Q: Which surface of the plasmid partitioning protein ParA, from the Pseudomonas syringae group, does this nanobody cover?

A: It lies across several strands and their adjoining loops, where hydrophobic side chains mix with acidic ones. All structures and binding effects here are computed, and only experiments could confirm them.

Q: Numbering runs sequentially along each chain, without an antibody scheme.

The target is: MSLHLCRIVDGELWIKSQRVCMPYPVDTFLLSGGKVLIRLEPSAGKVFNRNIFAILMTGEVLWQIDESPHGTQADKPFISLCCDDNDQIVVGCWNGVTYAVDAENGEIRVIQFDK

The starting binder is: EVQLVESGGGVVQPGGSLRLSCAASGFTFSDYSMYWYRQAAGIERELIASISKRGGTLYVDSVKGRFTISRDNSENTMYLQMNSLRAEDTGLYYCARWERGSGSREKSPRGGYLYWGQGTLVTVSS

Predicted starting complex, target first:
């Protein structure tokens, strides 16, 4: 199980003994398909909407999530990251839209508006 | 059981102030970002403010400078200070927590991964 090989210490992702450097603190992670998916928490006043990354166990970034195309606000980061009962990766966005995320490339599709 | 209980709503004149509270139980409050949503009649629920577990805040433009979100982790409580209230602020105000991680039964709501309180009503009228 890769879960005890991955941890967050003071907003820094560690995979085994390797620190994975990110531009903002890592808030949470989950494991999917041998990858570490992480959501970053941008600093107040910074626009950083593509705040989810998939990291290989080597520490290499596989993909960065697509930006949401919906809503008129410039500042619309993803505010949640989870996996549903069907192992679908689900993210909520500041704009109120919920997306499924393609685990292989970070592409998003709408699964719910207004929730 | 995750429980969120909003309070502090009421009737206030334009320009007035209210302070909402959200009492949380059933989870380690300090580990979660928390959110305020509001819903006016005939309109979908909208996210208006968030506060991270580290205390970082985010607001929609319509409330920036008028509303302040805060939290007291020792009391498991989140607050929303609402100043310079306008008629457009009338609605039900909900605190919320997003589901985190996988395998949780709490993520079962259809089309959403949020835990809500019952809401507290804010009415701004002259």
């Amino acid at each position: 199980m890769s879960l005890h090989l991955c941890r967050i210490v003071d907003g820094e992702l560690w995979i085994k003994s390797q620190r994975v450097c990110m531009p903002y603190p890592v808030d949470t992670f989950l494991l999917s398909g041998g990858k570490v998916l992480i959501r970053l928490e941008p600093s107040a006043g910074k626009v950083f909407n593509r705040n989810i990354f998939a990291i290989l166990m080597t520490g290499e970034v596989l993909w960065q999530i697509d930006e949401s195309p919906h809503g008129t606000q410039a500042d619309k980061p993803f505010i949640s990251l989870c996996c549903d009962d069907n192992d679908q990766i689900v993210v909520g966005c500041w704009n109120g839209v919920t997306y499924a995320v393609d685990a292989e490339n970070g592409e998003i599709r709408v699964i719910q508006f207004d929730k | 059981e995750v429980q969120l209980v909003e309070s502090g709503g009421g009737v206030v004149q334009p320009g007035g102030s209210l302070r909402l509270s959200c009492a949380a139980s059933g989870f380690t409050f300090s580990d979660y970002s928390m959110y305020w949503y509001r819903q006016a009649a005939g309109i979908e629920r909208e996210l208006i403010a968030s506060i991270s577990k580290r205390g970082g805040t985010l607001y929609v433009d319509s409330v920036k400078g008028r509303f302040t979100i805060s939290r007291d982790n020792s009391e498991n409580t989140m607050y929303l200070q609402m100043n310079s209230l306008r008629a457009e602020d009338t609605g039900l105000y909900y605190c919320a927590r997003w589901e985190r991680g996988s395998g949780s039964r709490e993520k079962s709501p259809r089309g959403g991964y949020l835990y809500w309180g019952q809401g507290t009503l804010v009415t701004v009228s002259s």

What happens with S52G in CDR2 and G101R in CDR3?

A: The pair is predicted to impair binding. In the start, binder Ser52 hydrogen-bonds to target Glu41, and binder Gly101 forms a backbone hydrogen bond with target Cys83. The variant has no reliable pose. Losing the hydroxyl or crowding the strand with arginine could each be responsible.

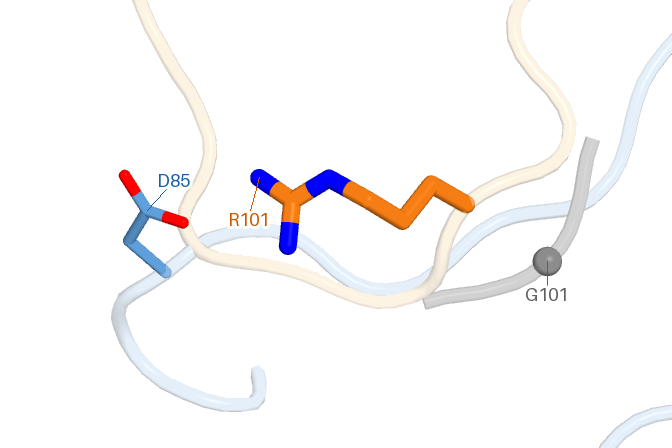
G101R is overlaid on the earlier pose near target Asp85, with the old side chain gray, the new one orange and target residues blue. Dashes in these pictures mark polar contacts in a single prediction; a bond that most other predictions lack is treated as absent in the text.

Q: What about R54I and T57I, both in CDR2?

A: That variant is far inferior by the score to the start, which remains the running best. Binder Arg54 rests against target Pro25 and forms a salt bridge with Glu41, while binder Thr57 has no lasting contact. The new pose is uncertain, but isoleucine cannot supply that charge pairing, a plausible cost.

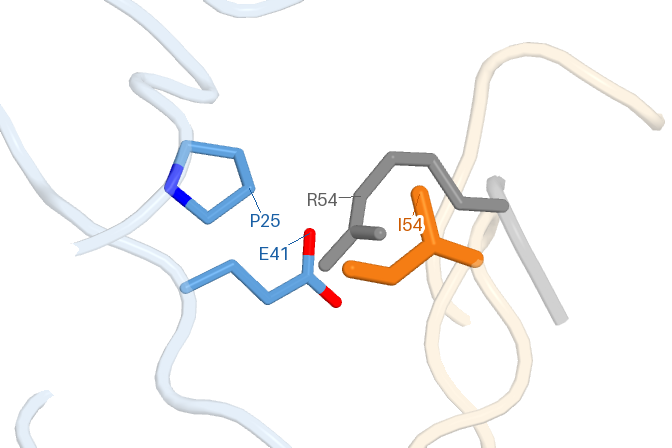
R54I is shown with target Pro25 and Glu41.

Q: And L58Y alone, in the same loop?

A: It is predicted to be strongly deleterious. Binder Leu58 lies against target loop residues Pro77 and Trp94. The tyrosine variant cannot be placed with confidence, so it is only an inference that a large, rigid ring fits this spot poorly.

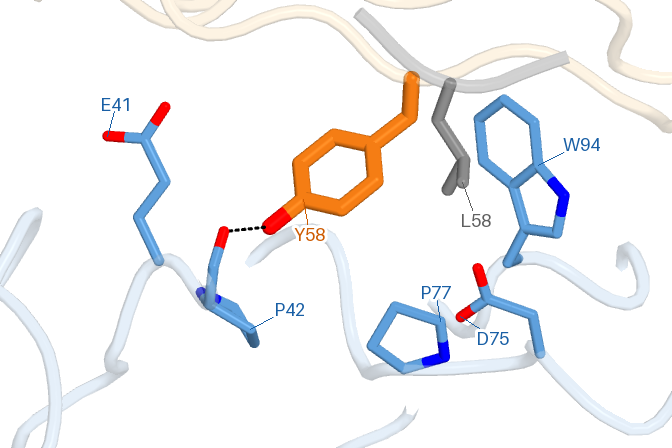
L58Y is shown with target Glu41, Pro42, Asp75, Pro77 and Trp94.

Q: How does R110L in CDR3 fare?

A: It is computed to be unfavorable. Binder Arg110 only grazes target Lys115, and the leucine variant has no dependable pose, so the contacts do not explain the result.

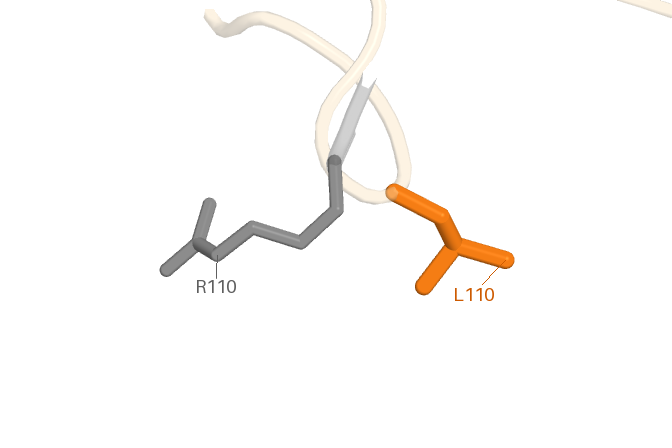
R110L is overlaid on the earlier pose, with no target residue near enough to draw.

Q: What comes of R54T together with L114D in CDR3?

A: They are predicted to impair binding greatly, and leave the pose unresolved. Threonine cannot keep the salt bridge from binder Arg54 to target Glu41. Binder Leu114 has no consistent contact, though aspartate adds negative charge against an acidic target. Both rounds that remove Arg54 fare very poorly, which suggests it matters, but neither isolates it.

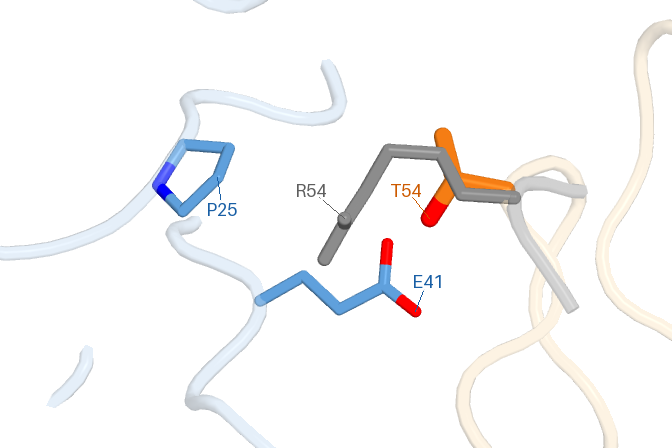
R54T is overlaid on the earlier pose beside target Pro25 and Glu41.

Q: What about Y59R in CDR2 with Y113G in CDR3?

A: This design is inferior by the score. Binder Tyr59 merely brushes target Trp94, whereas binder Tyr113 covers target Cys82, Asp84, Val90 and Thr98 and hydrogen-bonds to Asp84. No trustworthy pose emerges. Stripping the ring and hydroxyl from position 113 seems the likelier cause, although Y59R may contribute.

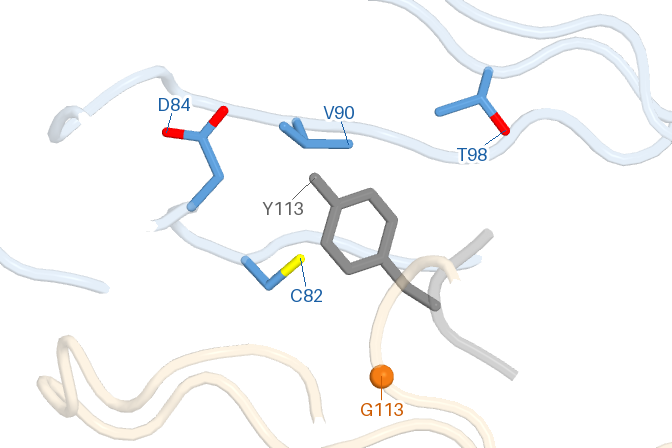
Y113G is shown with target Cys82, Asp84, Val90 and Thr98.

Q: And S52M, combined with G111V and G112E in CDR3?

A: The combination is predicted to be deleterious, with no settled pose. Methionine lacks the hydroxyl that binder Ser52 offers target Glu41. The binder's Gly111 and Gly112 only skim target Lys115 and Gln112, respectively, but their flexibility may help shape the loop. These effects cannot be separated.

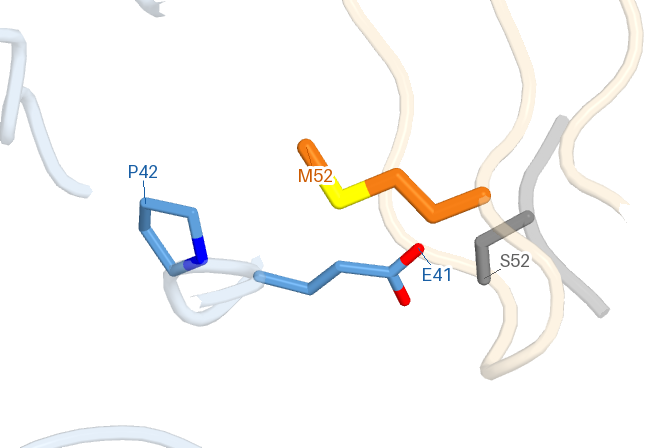
S52M is shown with target Glu41 and Pro42.

Q: What do W98D and K107R do in CDR3?

A: Together they are predicted to be about neutral, so the start stays the running best. Binder Trp98 lies on target Ile79, Ser80 and Gly92, while aspartate hardly reaches the first two. Binder Lys107 lightly touches target Asp84 and Asp85, while arginine forms a salt bridge with Asp87. The pose shifts, costing binder Gly101 its bond to target Cys83 and binder Tyr113 its packing on target Asp84 and Val90. The new salt bridge may offset those losses.

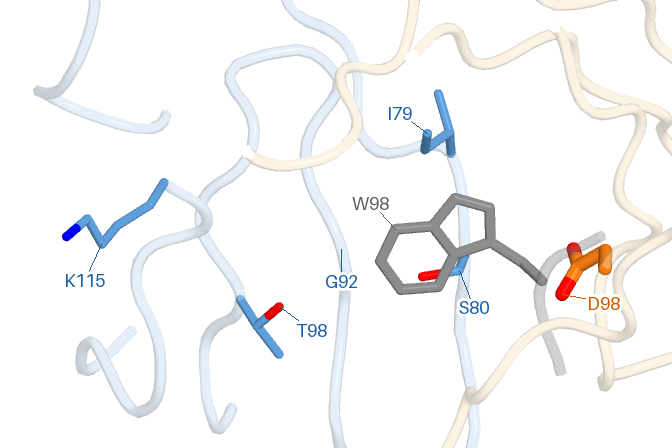
W98D is shown with target Ile79, Ser80, Gly92, Thr98 and Lys115.

Q: How about R100S and S108V, also in CDR3?

A: They are predicted to improve binding, and both enter the running best. Binder Ser108 has no stable contact, but valine sits against target Cys82 and makes backbone hydrogen bonds with Cys83 and Asp85. At binder position 100, serine grazes target Thr28 and Leu81 as arginine does, and also Cys82.

Elsewhere, binder Arg54 gains a salt bridge with target Asp27, binder Arg110 meets target Asn86, and binder Gly101 moves its backbone bond from target Cys83 to Leu81. The loop seems to resettle along the strand, though neither edit can take sole credit.

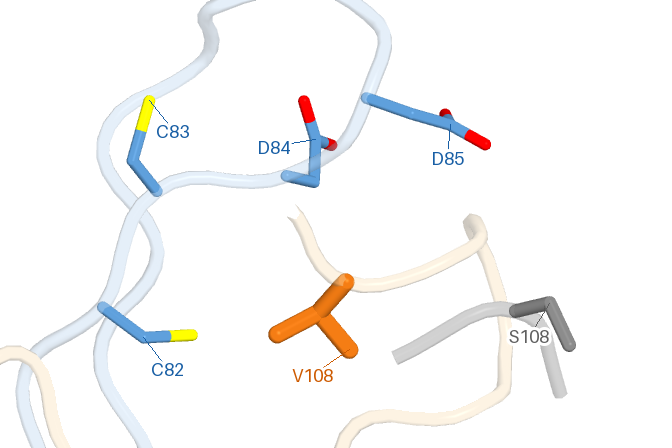
S108V is shown with target Cys82, Cys83, Asp84 and Asp85, the old binder overlaid on the new pose.

Q: What does L58K do on that background?

A: It is computed to be favorable and is carried forward. Lysine keeps leucine's contacts with target Pro77 and Trp94 and adds a salt bridge with Asp75. Its hydrocarbon stem probably stands in for leucine while its charged tip reaches the acid. Meanwhile, binder Arg54 trades its salt bridge with target Asp27 for packing against Pro25.

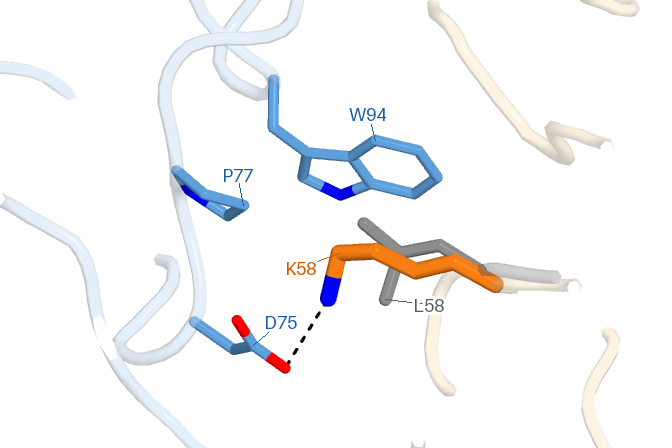
L58K is shown with target Asp75, Pro77 and Trp94.

Q: And K58F with K107R?

A: The result is inferior by the score to the running best. Binder Phe58 touches target Asp75 and Trp94 but gives up the salt bridge and the Pro77 contact. In this background, binder Lys107 already lies against target Asp84 and Asp85 and pairs with Asp87; arginine keeps all that and adds Cys83. Position 58 is therefore the likelier culprit, in line with the tyrosine result.

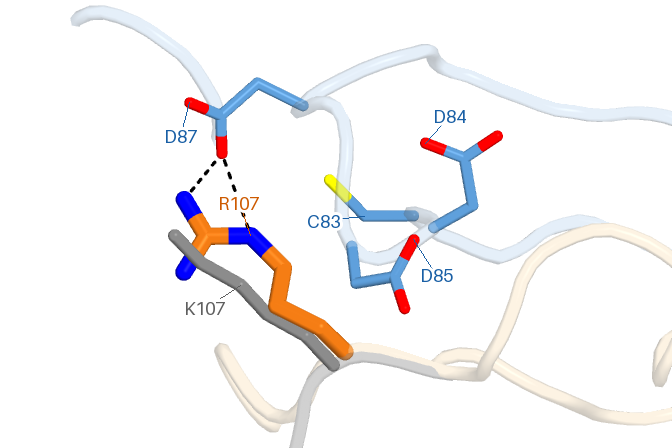
K107R is shown with target Cys83, Asp84, Asp85 and Asp87.

Q: What follows from W98D, S100L and R110S?

A: This set is predicted to impair binding. Binder Asp98 exchanges tryptophan's packing for a salt bridge with target Arg39, but sits near the like-charged Asp27. Binder Leu100 gains packing on target Leu30, Leu81 and Cys82. Binder Ser110 replaces arginine's contacts with target Asp84 and Asn86 by a backbone hydrogen bond to Asp85, and binder Gly101 loses its bond to target Leu81. Repulsion and lost contacts may outweigh the gains.

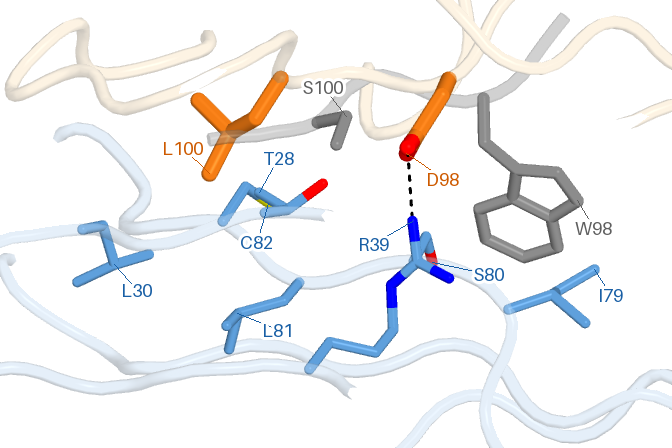
W98D and S100L are shown with target Thr28, Leu30, Arg39, Ile79, Ser80, Leu81 and Cys82.

Q: What about K58V, W98T and G101V?

A: They are computed to be highly unfavorable, and the variant has no reliable placement. Valine at binder position 58 cannot pair with target Asp75, threonine offers less surface than binder Trp98, and a branched residue at 101 may disturb the backbone bond to target Leu81. Any of these could contribute.

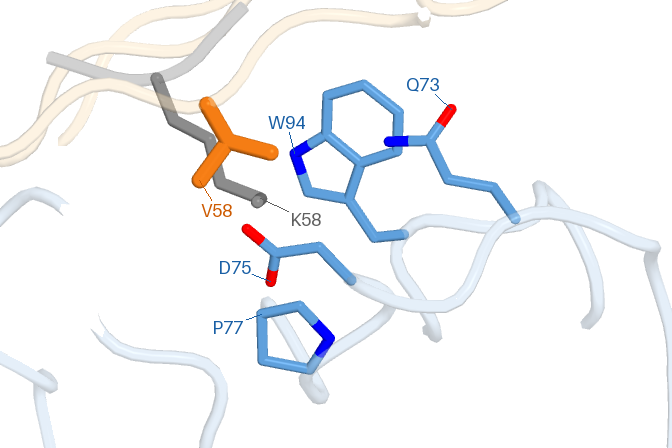
K58V is shown with target Gln73, Asp75, Pro77 and Trp94.

Q: How does V108S, which restores the starting serine, compare?

A: It is superior by the score and becomes the running best. Serine gives up valine's packing on target Cys82 and its backbone bonds to Cys83 and Asp85. Binder Gly103 also loses a backbone bond to target Phe29, and binder Lys107 its contacts with target Asp85 and Asp87, while binder Tyr113 gains packing on target Thr98. These changes, mostly losses, do not explain the improvement. The result does suggest that R100S drives the earlier paired gain, although the background now differs.

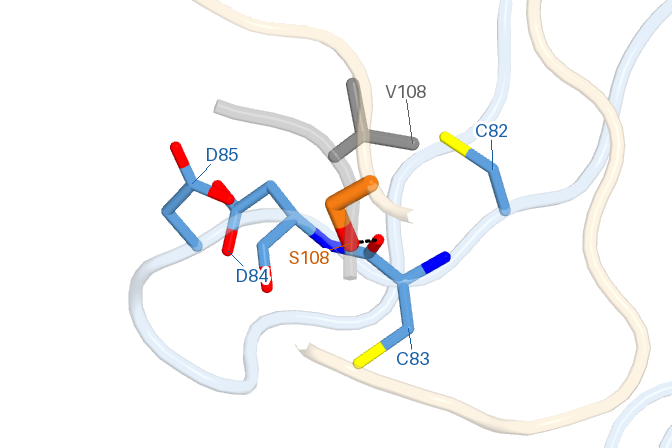
V108S is shown with target Cys82, Cys83, Asp84 and Asp85.

Q: And Y59S with E99L and S100Q?

A: The trio is predicted to be beneficial and is kept. Binder Ser59 brushes target Trp94 much as tyrosine does. Binder Leu99 lies against target Cys82 as glutamate does, and binder Gln100 packs against target Thr28 in place of serine's hydrogen bond. Binder Ser50 loses its contact with target Trp94. Leucine may suit the nonpolar cysteine better and removes a negative charge near an acidic surface, but no edit is tested separately.

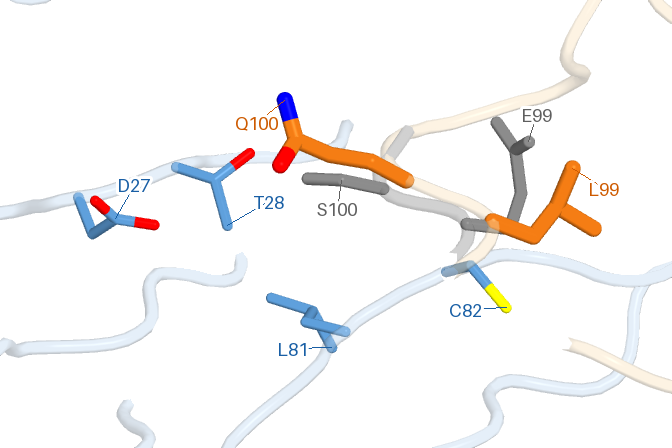
E99L and S100Q are shown with target Asp27, Thr28, Leu81 and Cys82.

Q: Which design is best overall?

A: That one, which is far superior by the score to the start and has a confidently predicted interface. Its net edits are L58K, Y59S, E99L and R100Q.

Its sequence is: EVQLVESGGGVVQPGGSLRLSCAASGFTFSDYSMYWYRQAAGIERELIASISKRGGTKSVDSVKGRFTISRDNSENTMYLQMNSLRAEDTGLYYCARWLQGSGSREKSPRGGYLYWGQGTLVTVSS

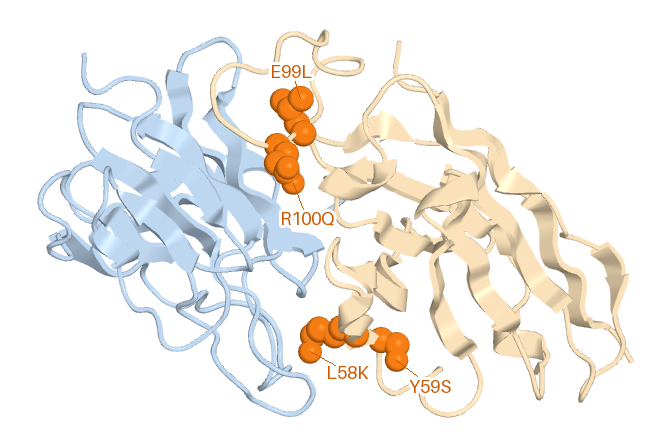
The final complex is shown with the target pale blue, the binder pale orange and side chains that differ from the start as orange spheres.

Q: What does this target want from a binder?

A: The predictions favor lysine at binder position 58, where a flexible, positive side chain covers target Pro77 and Trp94 and reaches Asp75. Nearby, they favor keeping binder Ser52, a small hydrogen-bond donor to target Glu41, and Arg54, though that evidence comes from combined edits. The binder's Tyr35 on target Ile79, Lys53 on target Asp27, and Leu47 and Val60 on target Trp94 also carry the modelled interface, but are never varied.

Along the target strand from Ile79 to Asp84, the favored CDR3 offers a broad ring at Trp98, hydrophobic Leu99, Gly101 for backbone pairing, and the ring and hydroxyl of Tyr113. It has an uncharged polar residue at 100, and serine over valine at 108.

The predictions disfavor aromatic rings at binder position 58 and leucine at 110. Less certainly, they argue against bulk at 52 or 101 and against removing Arg54 or Tyr113.